# Mutating a minibinder against a Bacteroidota cytoplasmic protein

The binder covers a mixed surface on its target, a cytoplasmic protein from Bacteroidota. Aromatic residues at the target's C-terminus lie beside a helix near its N-terminus, and nearby strands and loops expose acidic side chains among isoleucines. The binder has 68 residues and four helices. All structures and binding outcomes here are a model's predictions, not laboratory measurements.

Target sequence: MEESYDINFLKISHKGSSSHKSEILGSKLCGCFYCQQRYLPSEINEWINDINGETAICPKCGIDAVLSSEYPIEDNKFLDEMNRYWF

Starting binder: MSKQEKIEALFAKYGIPPGGFKRELMKLSDEQFEEVVAKVDATVDPESDDAAREAMKTIKAVLPELQQ

A model of the two together, with the target as the first chain:
């Protein structure tokens, strides 16, 4: 894994991890950038109320760091770079 | 001020995007939450270009200590 994502893209991507219930439920796959696990939207069983909507809680680690397929979550490098930058 | 509002104020102060540890921060007592705020305030400069990521890393580091 030798390519780096632009830091501005990592910042934009983090904004996509909250108030996103419709986006998540419409996605074919989700990924968590805290534990770096991937799963179907149907596996998400906990949501928290946020200012602008509901935010998914990762069913594997319990952190609100879940992204939809709008982001390159199938790329291990992306999840690793997100994790290393934010956590 | 509610716990949710306090969490949002902490995040806004350091420019942290919505997301990360909100569930765990909601579980803390008021005293424990203020300990998190105090640690972030002592460690992170809110004017820094890296304030948001440094605040997030500080919260990650403090939470396990409060849960022991």
């Amino acid at each position: 894994m030798e390519e780096s994502y632009d830091i501005n893209f990592l910042k934009i991507s983090h904004k996509g991890s909250s108030s996103h219930k419709s986006e998540i439920l419409g996605s074919k796959l989700c990924g968590c950038f805290y534990c770096q696990q991937r799963y179907l939207p149907s596996e998400i069983n906990e949501w928290i109320n946020d200012i602008n909507g509901e935010t998914a809680i990762c069913p594997k680690c319990g952190i609100d760091a879940v992204l939809s397929s709008e982001y390159p979550i199938e790329d291990n490098k992306f999840l690793d770079e997100m994790n290393r930058y934010w956590f | 001020m509610s716990k949710q509002e306090k969490i949002e104020a902490l995040f806004a102060k350091y420019g942290i995007p919505p997301g990360g540890f909100k569930r765990e921060l909601m579980k803390l007592s008021d005293e424990q939450f203020e300990e998190v705020v105090a640690k972030v305030d002592a460690t992170v400069d809110p004017e820094s270009d890296d304030a948001a990521r440094e605040a997030m890393k500080t919260i990650k580091a403090v939470l396990p200590e409060l849960q022991q």

Each round makes several mutations in the baseline, the best binder so far. They carry forward only when the variant becomes the new baseline.

## The acidic patch and aromatic C-terminus

Round 1 pairs P18→L with R23→K, and the model finds binding about as likely as before, so the baseline stays. Binder K23 preserves the arginine's salt bridge to target E46 and its packing against target I57, suggesting that either positive side chain serves. Binder L18, in the loop after helix 1, only grazes the surface and loses the proline's backbone hydrogen bond to target S18.

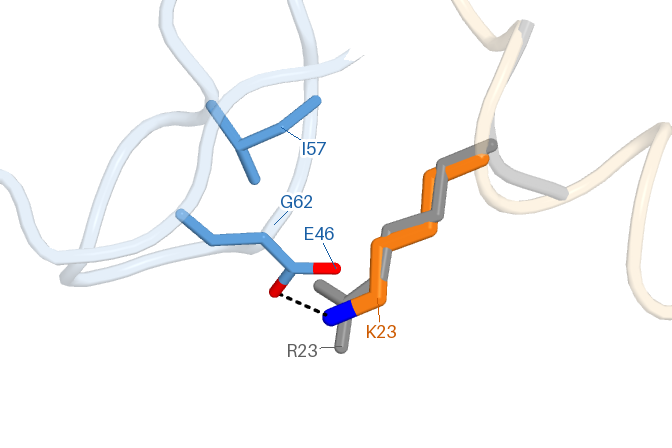
Binder R23→K, with the old side chain in gray, the new one in orange, and target E46, I57 and G62 in blue. Throughout, dashed lines are the polar contacts of just the one model drawn; some don't hold up in repeat predictions, and the text doesn't count them.

Round 2 introduces E24→Q and R53→P. The variant is more likely to bind, by the model, and becomes the baseline. In helix 2, binder Q24 hydrogen-bonds to the backbone of target G62, which the glutamate only brushed; an amide can donate a hydrogen bond where a carboxylate cannot. In helix 4, binder P53 gives up a bond to the target Y85 backbone but still rests against target Y85 and W86. Either mutation could supply the gain.

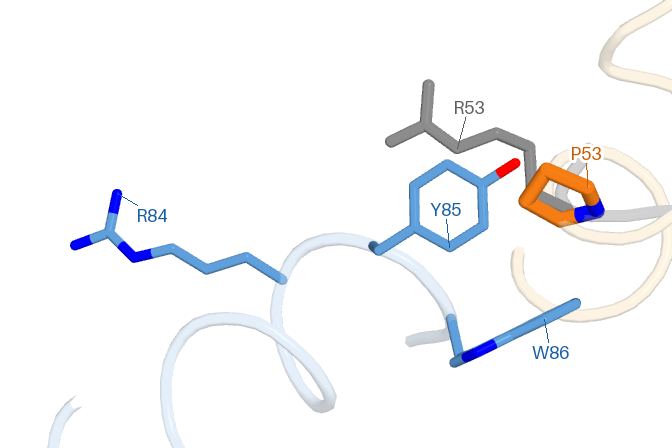
Binder R53→P beside target R84, Y85 and W86.

In round 3, Q4→D, F21→Y and K57→A make predicted binding far less likely, and none is kept. Binder K57, in helix 4, bonds to the backbone of target R84 and Y85 and lies against W86 and F87; alanine is too short to do this. Binder Y21 keeps the phenylalanine's contacts, while D4 loses only a glancing approach to target N49 and D50. The missing lysine is the most plausible cause.

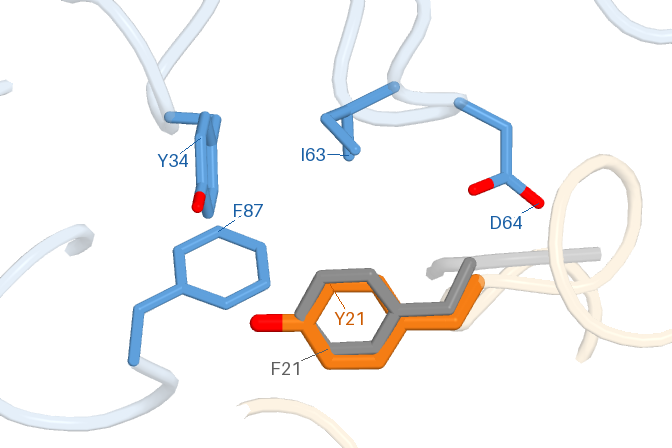
Binder F21→Y among target Y34, I63, D64 and F87.

With G19→N and K57→Y, the round 4 variant is less likely to bind, by the model, and is dropped. Binder N19 trades a backbone hydrogen bond to target H14 for bonds to target S17 and D64, while its loop neighbors lose bonds of their own. Binder Y57 retains only the packing on target F87. The new polar contacts apparently do not repay these losses.

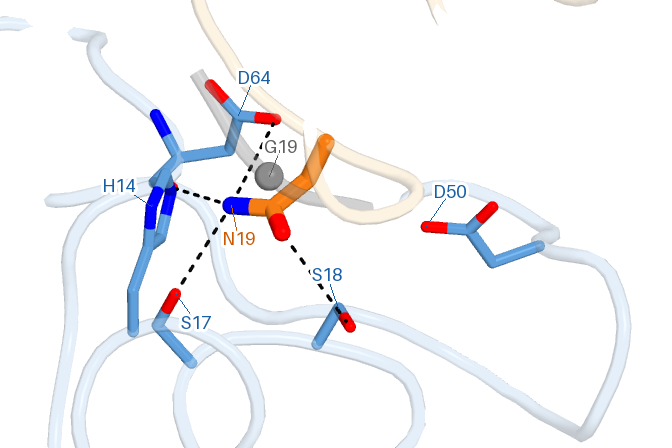
Binder G19→N with target H14, S17, S18, D50 and D64.

Round 5 combines Q24→N and K57→I, which lower the modelled likelihood of binding and are set aside. Asparagine is one carbon shorter than glutamine and no longer bonds to target G62. Isoleucine meets target F87 but has no side-chain donor for the backbone of target R84 and Y85. Both positions may need reach as well as a polar tip.

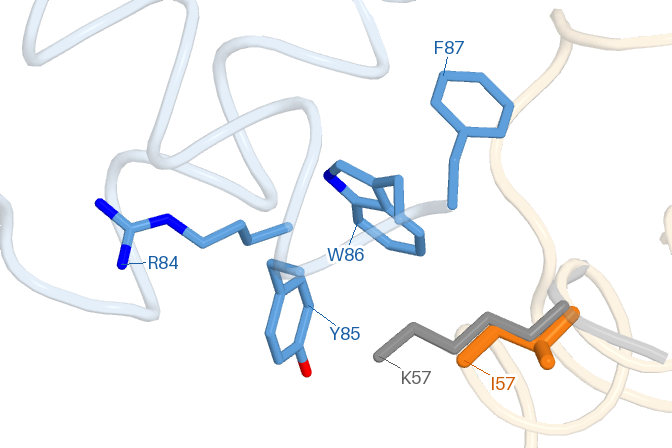
Binder K57→I beside target R84, Y85, W86 and F87.

## The central loop and its surroundings

M26→L and D45→N, in round 6, leave the predicted chance of binding essentially unchanged, and the baseline stands. Binder position 26 is in helix 2 and position 45 in a loop. Neither holds a steady contact with the target before or after mutation, which fits the outcome.

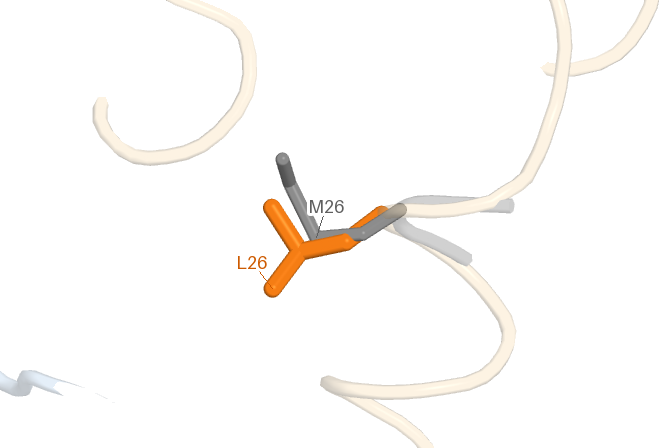
Binder M26→L, with no target residue near enough to draw.

Round 7 tests F21→K and L66→K. By the model, this variant is less likely to bind, so it is discarded. Binder K21 still lies among target Y34, I63 and F87 and hydrogen-bonds to Y34, but loses the backbone bond to target D64. In helix 4, binder K66 abandons the leucine's contact with target I63. Charged side chains probably suit this hydrophobic cluster poorly.

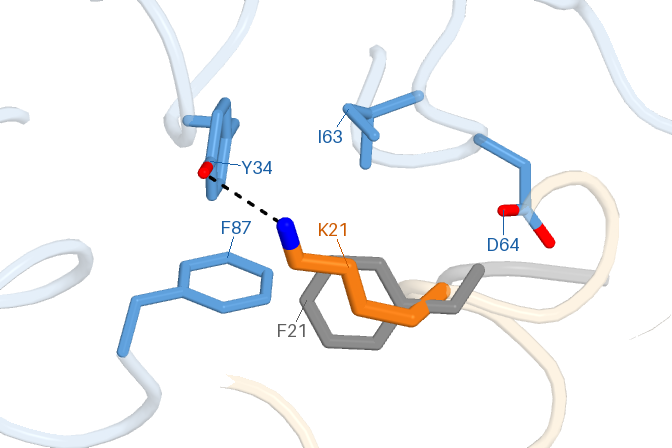
Binder F21→K among target Y34, I63, D64 and F87.

Round 8 makes the adjacent mutations G20→I and F21→I; binding becomes far less likely in the model, and neither is retained. Binder I20 presses against target H14 and F33 and loses the glycine's backbone bonds to target D64. Binder I21 no longer packs against target Y34, I63 and F87. Branched side chains plausibly distort the loop, as nearby contacts with target H14 and K15 also disappear.

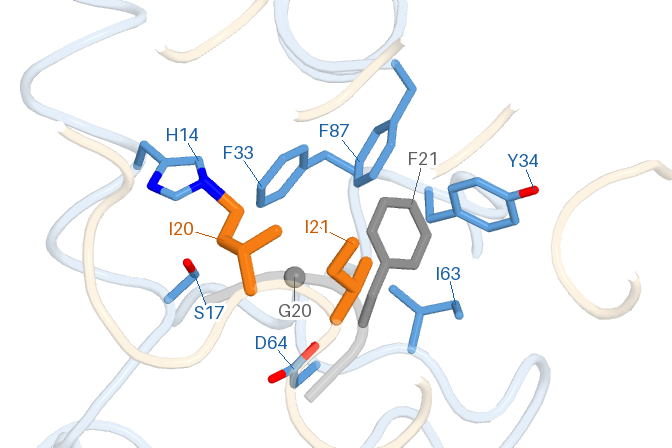
Binder G20→I and F21→I with target H14, S17, F33, Y34, I63, D64 and F87.

## The flanking helices and the loop between them

After E8→Q, P53→R and M56→E in round 9, the model rates binding about equally likely, leaving the baseline in place. Binder Q8 removes a negative charge near target D50, and binder R53 regains its bond to the target Y85 backbone. Binder E56 leaves target W86 and hydrogen-bonds to target H14. Meanwhile the central loop loses backbone bonds to target H14, S18 and D64, so gains and losses may cancel.

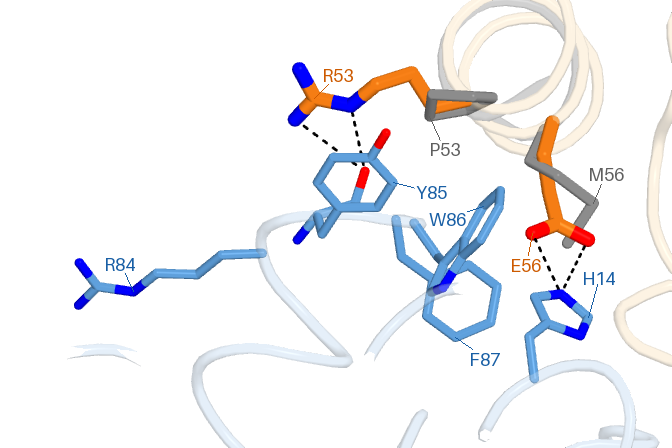
Binder M56→E and P53→R with target H14, R84, Y85, W86 and F87.

Round 10 places Q4→L and E8→H in helix 1. The model judges the result more likely to bind, and it becomes the baseline. Binder L4 packs against target D50 and I51, where glutamine only skimmed the surface. Binder H8 stays against target I51 and replaces a like-charge pairing with target D50 by a hydrogen bond. Added nonpolar contact and relief of repulsion may both contribute.

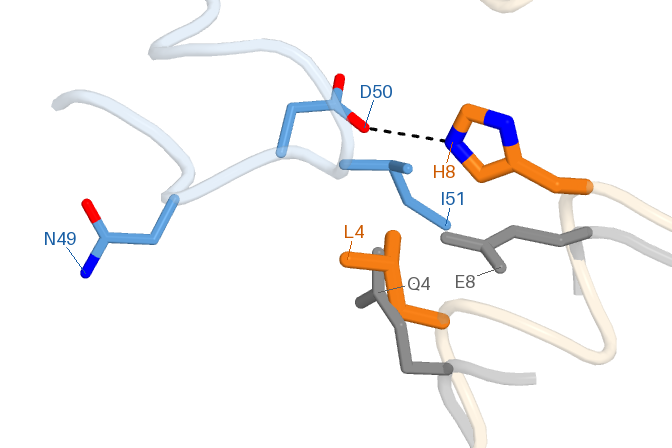
Binder Q4→L and E8→H beside target N49, D50 and I51.

In round 11, F11→Y, G19→A and T43→L raise the predicted likelihood of binding, and all carry forward. Binder A19 keeps its backbone bond to target H14 and adds packing against target S17. Binder G20 recovers a backbone-to-backbone bond with target D64 that lapsed in round 10. Binder positions 11 and 43 make no lasting target contact, though they could act through the fold.

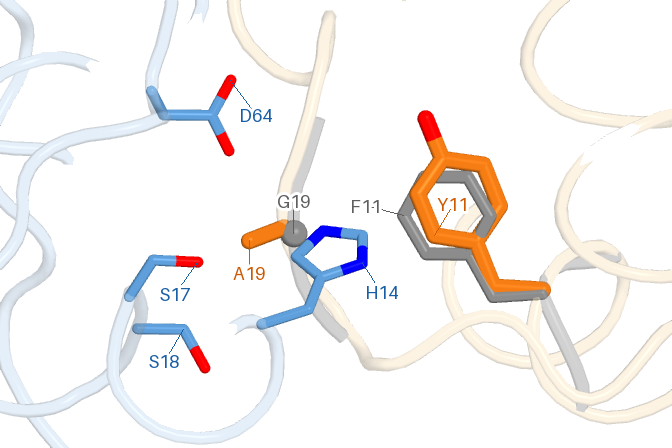
Binder G19→A and F11→Y with target H14, S17, S18 and D64.

The round 12 variant, with L4→F and K57→R, is less likely to bind, by the model, and is not kept. Binder F4 touches the same target residues as leucine. Binder R57 holds the target Y85 backbone and F87, but loses the bond to target R84 and the packing on W86. Positive charge alone therefore seems insufficient at position 57, although the bulkier F4 may share the cost.

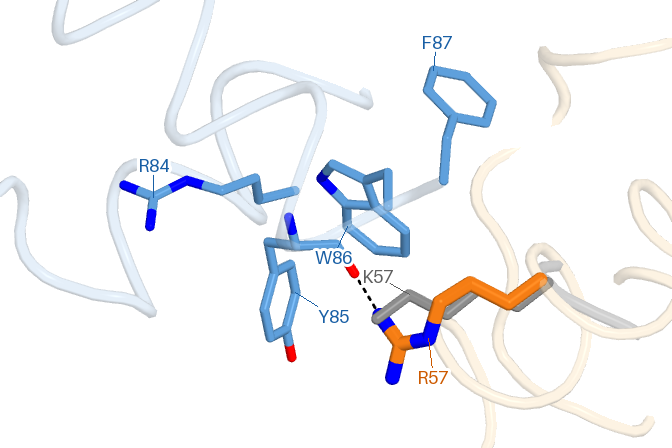
Binder K57→R beside target R84, Y85, W86 and F87.

## The acidic strands and the periphery

Round 13 brings together E5→D, K22→A and K57→E. Predicted binding is far less likely, and the baseline holds. The model cannot place this variant reliably, so only the old contacts offer clues. Binder K22, in helix 2, forms a salt bridge with target D50 that alanine cannot make, and glutamate cannot donate the hydrogen bonds of binder K57. Together these mutations also make the binder more negative against an acidic surface.

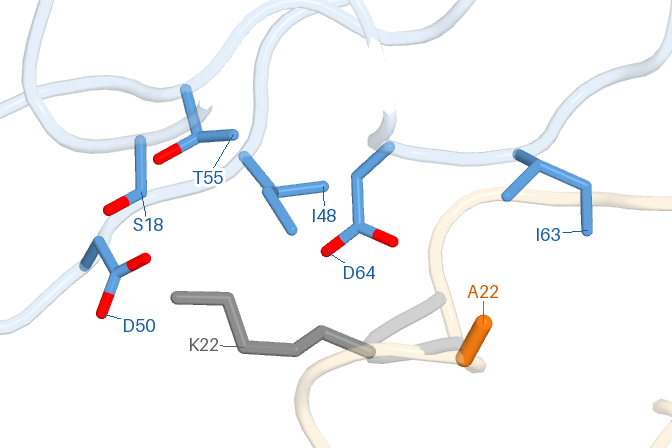
Binder K22→A with target S18, I48, D50, T55, I63 and D64.

Round 14 applies M26→L, D49→E and P64→A, giving a new baseline that is more likely to bind, by the model. The contacts do not explain this: binder L26 only brushes target I48, binder E49 remains marginal to target K11, and binder A64 makes no steady contact. Removing a proline may stabilize helix 4, but that is conjecture.

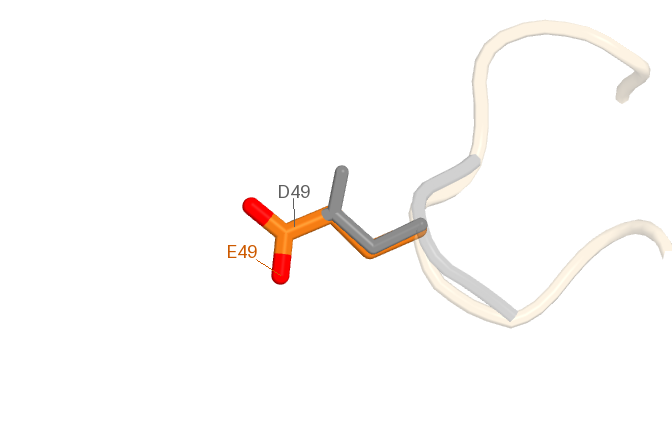
Binder D49→E, with no target residue close enough to show.

E5→D, R23→P and K57→F make up round 15, and the model finds binding less likely, so they are dropped. Binder P23 packs against target I48, I57 and D64 but forfeits the salt bridge to target E46. Binder F57 keeps only the contact with target F87, and binder D5 remains peripheral. The lost polar interactions probably outweigh the added packing.

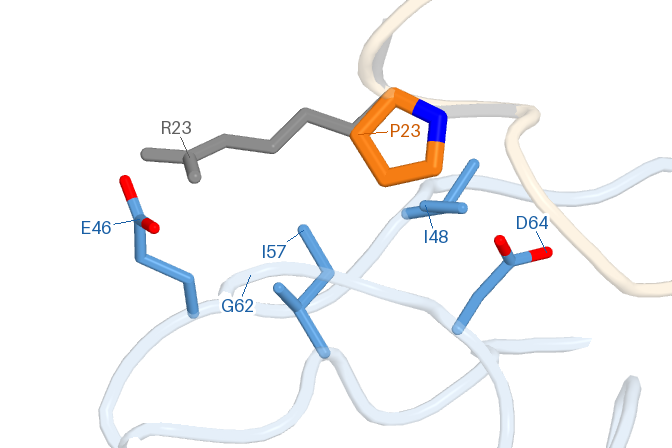
Binder R23→P among target E46, I48, I57, G62 and D64.

Round 16 pairs H8→W with M56→L. This variant is far less likely to bind, by the model, and is discarded. Binder W8 preserves the hydrogen bond to target D50, but binder L4 loses its packing on target D50 and I51, perhaps crowded out by the larger ring. In helix 4, binder L56 meets target W86 instead of F87. Either shift could underlie the drop.

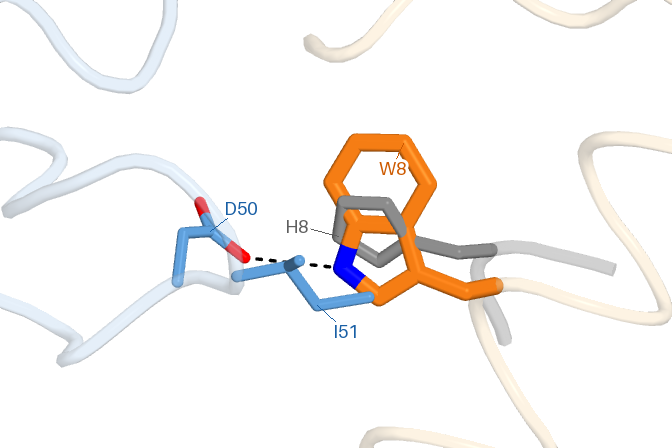
Binder H8→W beside target D50 and I51.

## Around target H14 and D64

With G20→N and A52→F in round 17, the modelled likelihood of binding falls sharply, and the baseline stays. Binder N20 gains hydrogen bonds to target H14 and the W86 backbone but loses the backbone-to-backbone bond with target D64. Its neighbor A19 also parts from target H14 and S17. Binder F52 rests on target W86 as alanine did, so a displaced loop is the more evident explanation.

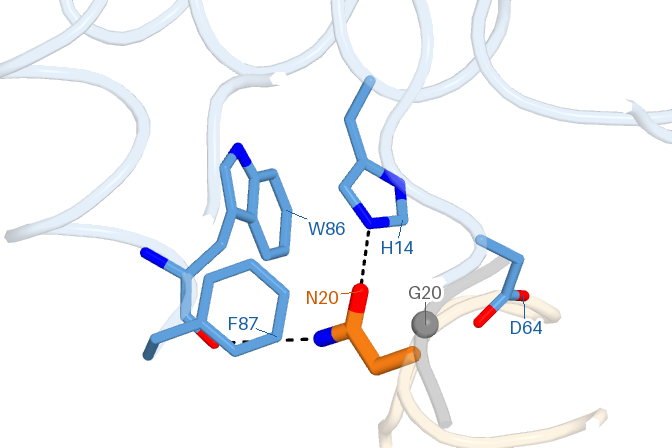
Binder G20→N with target H14, D64, W86 and F87.

Round 18 combines A19→G, Q24→L and P53→R, which leave the binder far less likely to bind, by the model, and are not kept. Binder G19 loses the packing on target S17, and binder L24 swaps the hydrogen bond to target G62 for contact with I63. Binder R53 bonds to the target Y85 backbone while binder K57 loses that bond, suggesting competition. The individual costs cannot be separated.

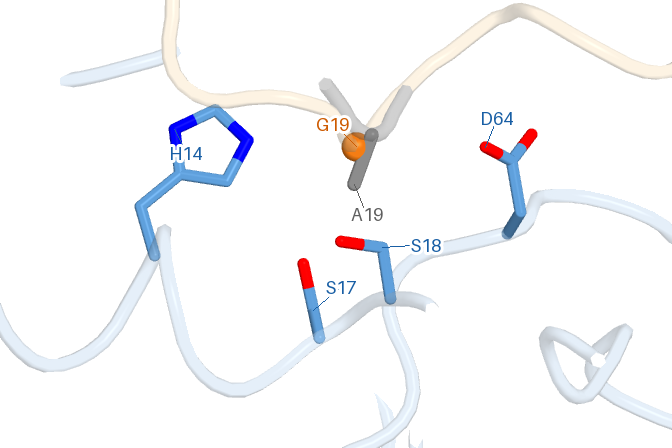
Binder A19→G with target H14, S17, S18 and D64.

## The whole interface

The best design is the round 14 baseline, carrying Q4→L, E8→H, F11→Y, G19→A, E24→Q, M26→L, T43→L, D49→E, R53→P and P64→A. By the model, it is far more likely to bind than the starting binder, and its interface is confidently predicted.

Final binder: MSKLEKIHALYAKYGIPPAGFKRQLLKLSDEQFEEVVAKVDALVDPESEDAAPEAMKTIKAVLAELQQ

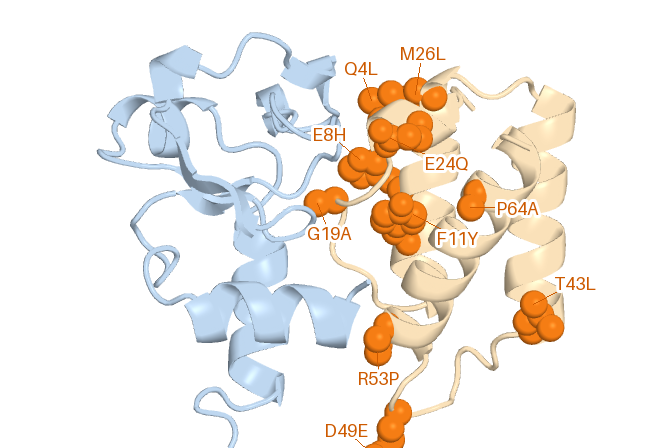
The final complex, with the target in pale blue, the binder in pale orange, and side chains that differ from the start as orange spheres.

Because every round changes several residues, preferences at single positions are inferences. At the center, the predictions favor a compact binder loop whose backbone reaches target H14 and D64: alanine at 19, glycine at 20, and phenylalanine at 21 against target Y34, I63 and F87.

Along the acidic patch, they favor positive or neutral hydrogen-bond donors. Binder K22 and H8 engage target D50, arginine or lysine at binder 23 pairs with target E46, and binder Q24 reaches the target G62 backbone. Leucine at binder 4 covers target I51.

At the target's C-terminus, they favor lysine at binder 57, whose long chain lies against target W86 and F87 while it bonds to the R84 and Y85 backbone. Every variant replacing it fares worse, even with arginine. Binder P17, A52, P53 and M56 supply nonpolar packing around these aromatic residues, and binder K60 bonds to the target F87 backbone.

The predictions disfavor larger side chains at binder 20, lysine or isoleucine at 21, bulky aromatic rings at 4 and 8, and mutations that surrender the salt bridges or the hydrogen bonds of binder Q24 and K57, even in exchange for new packing.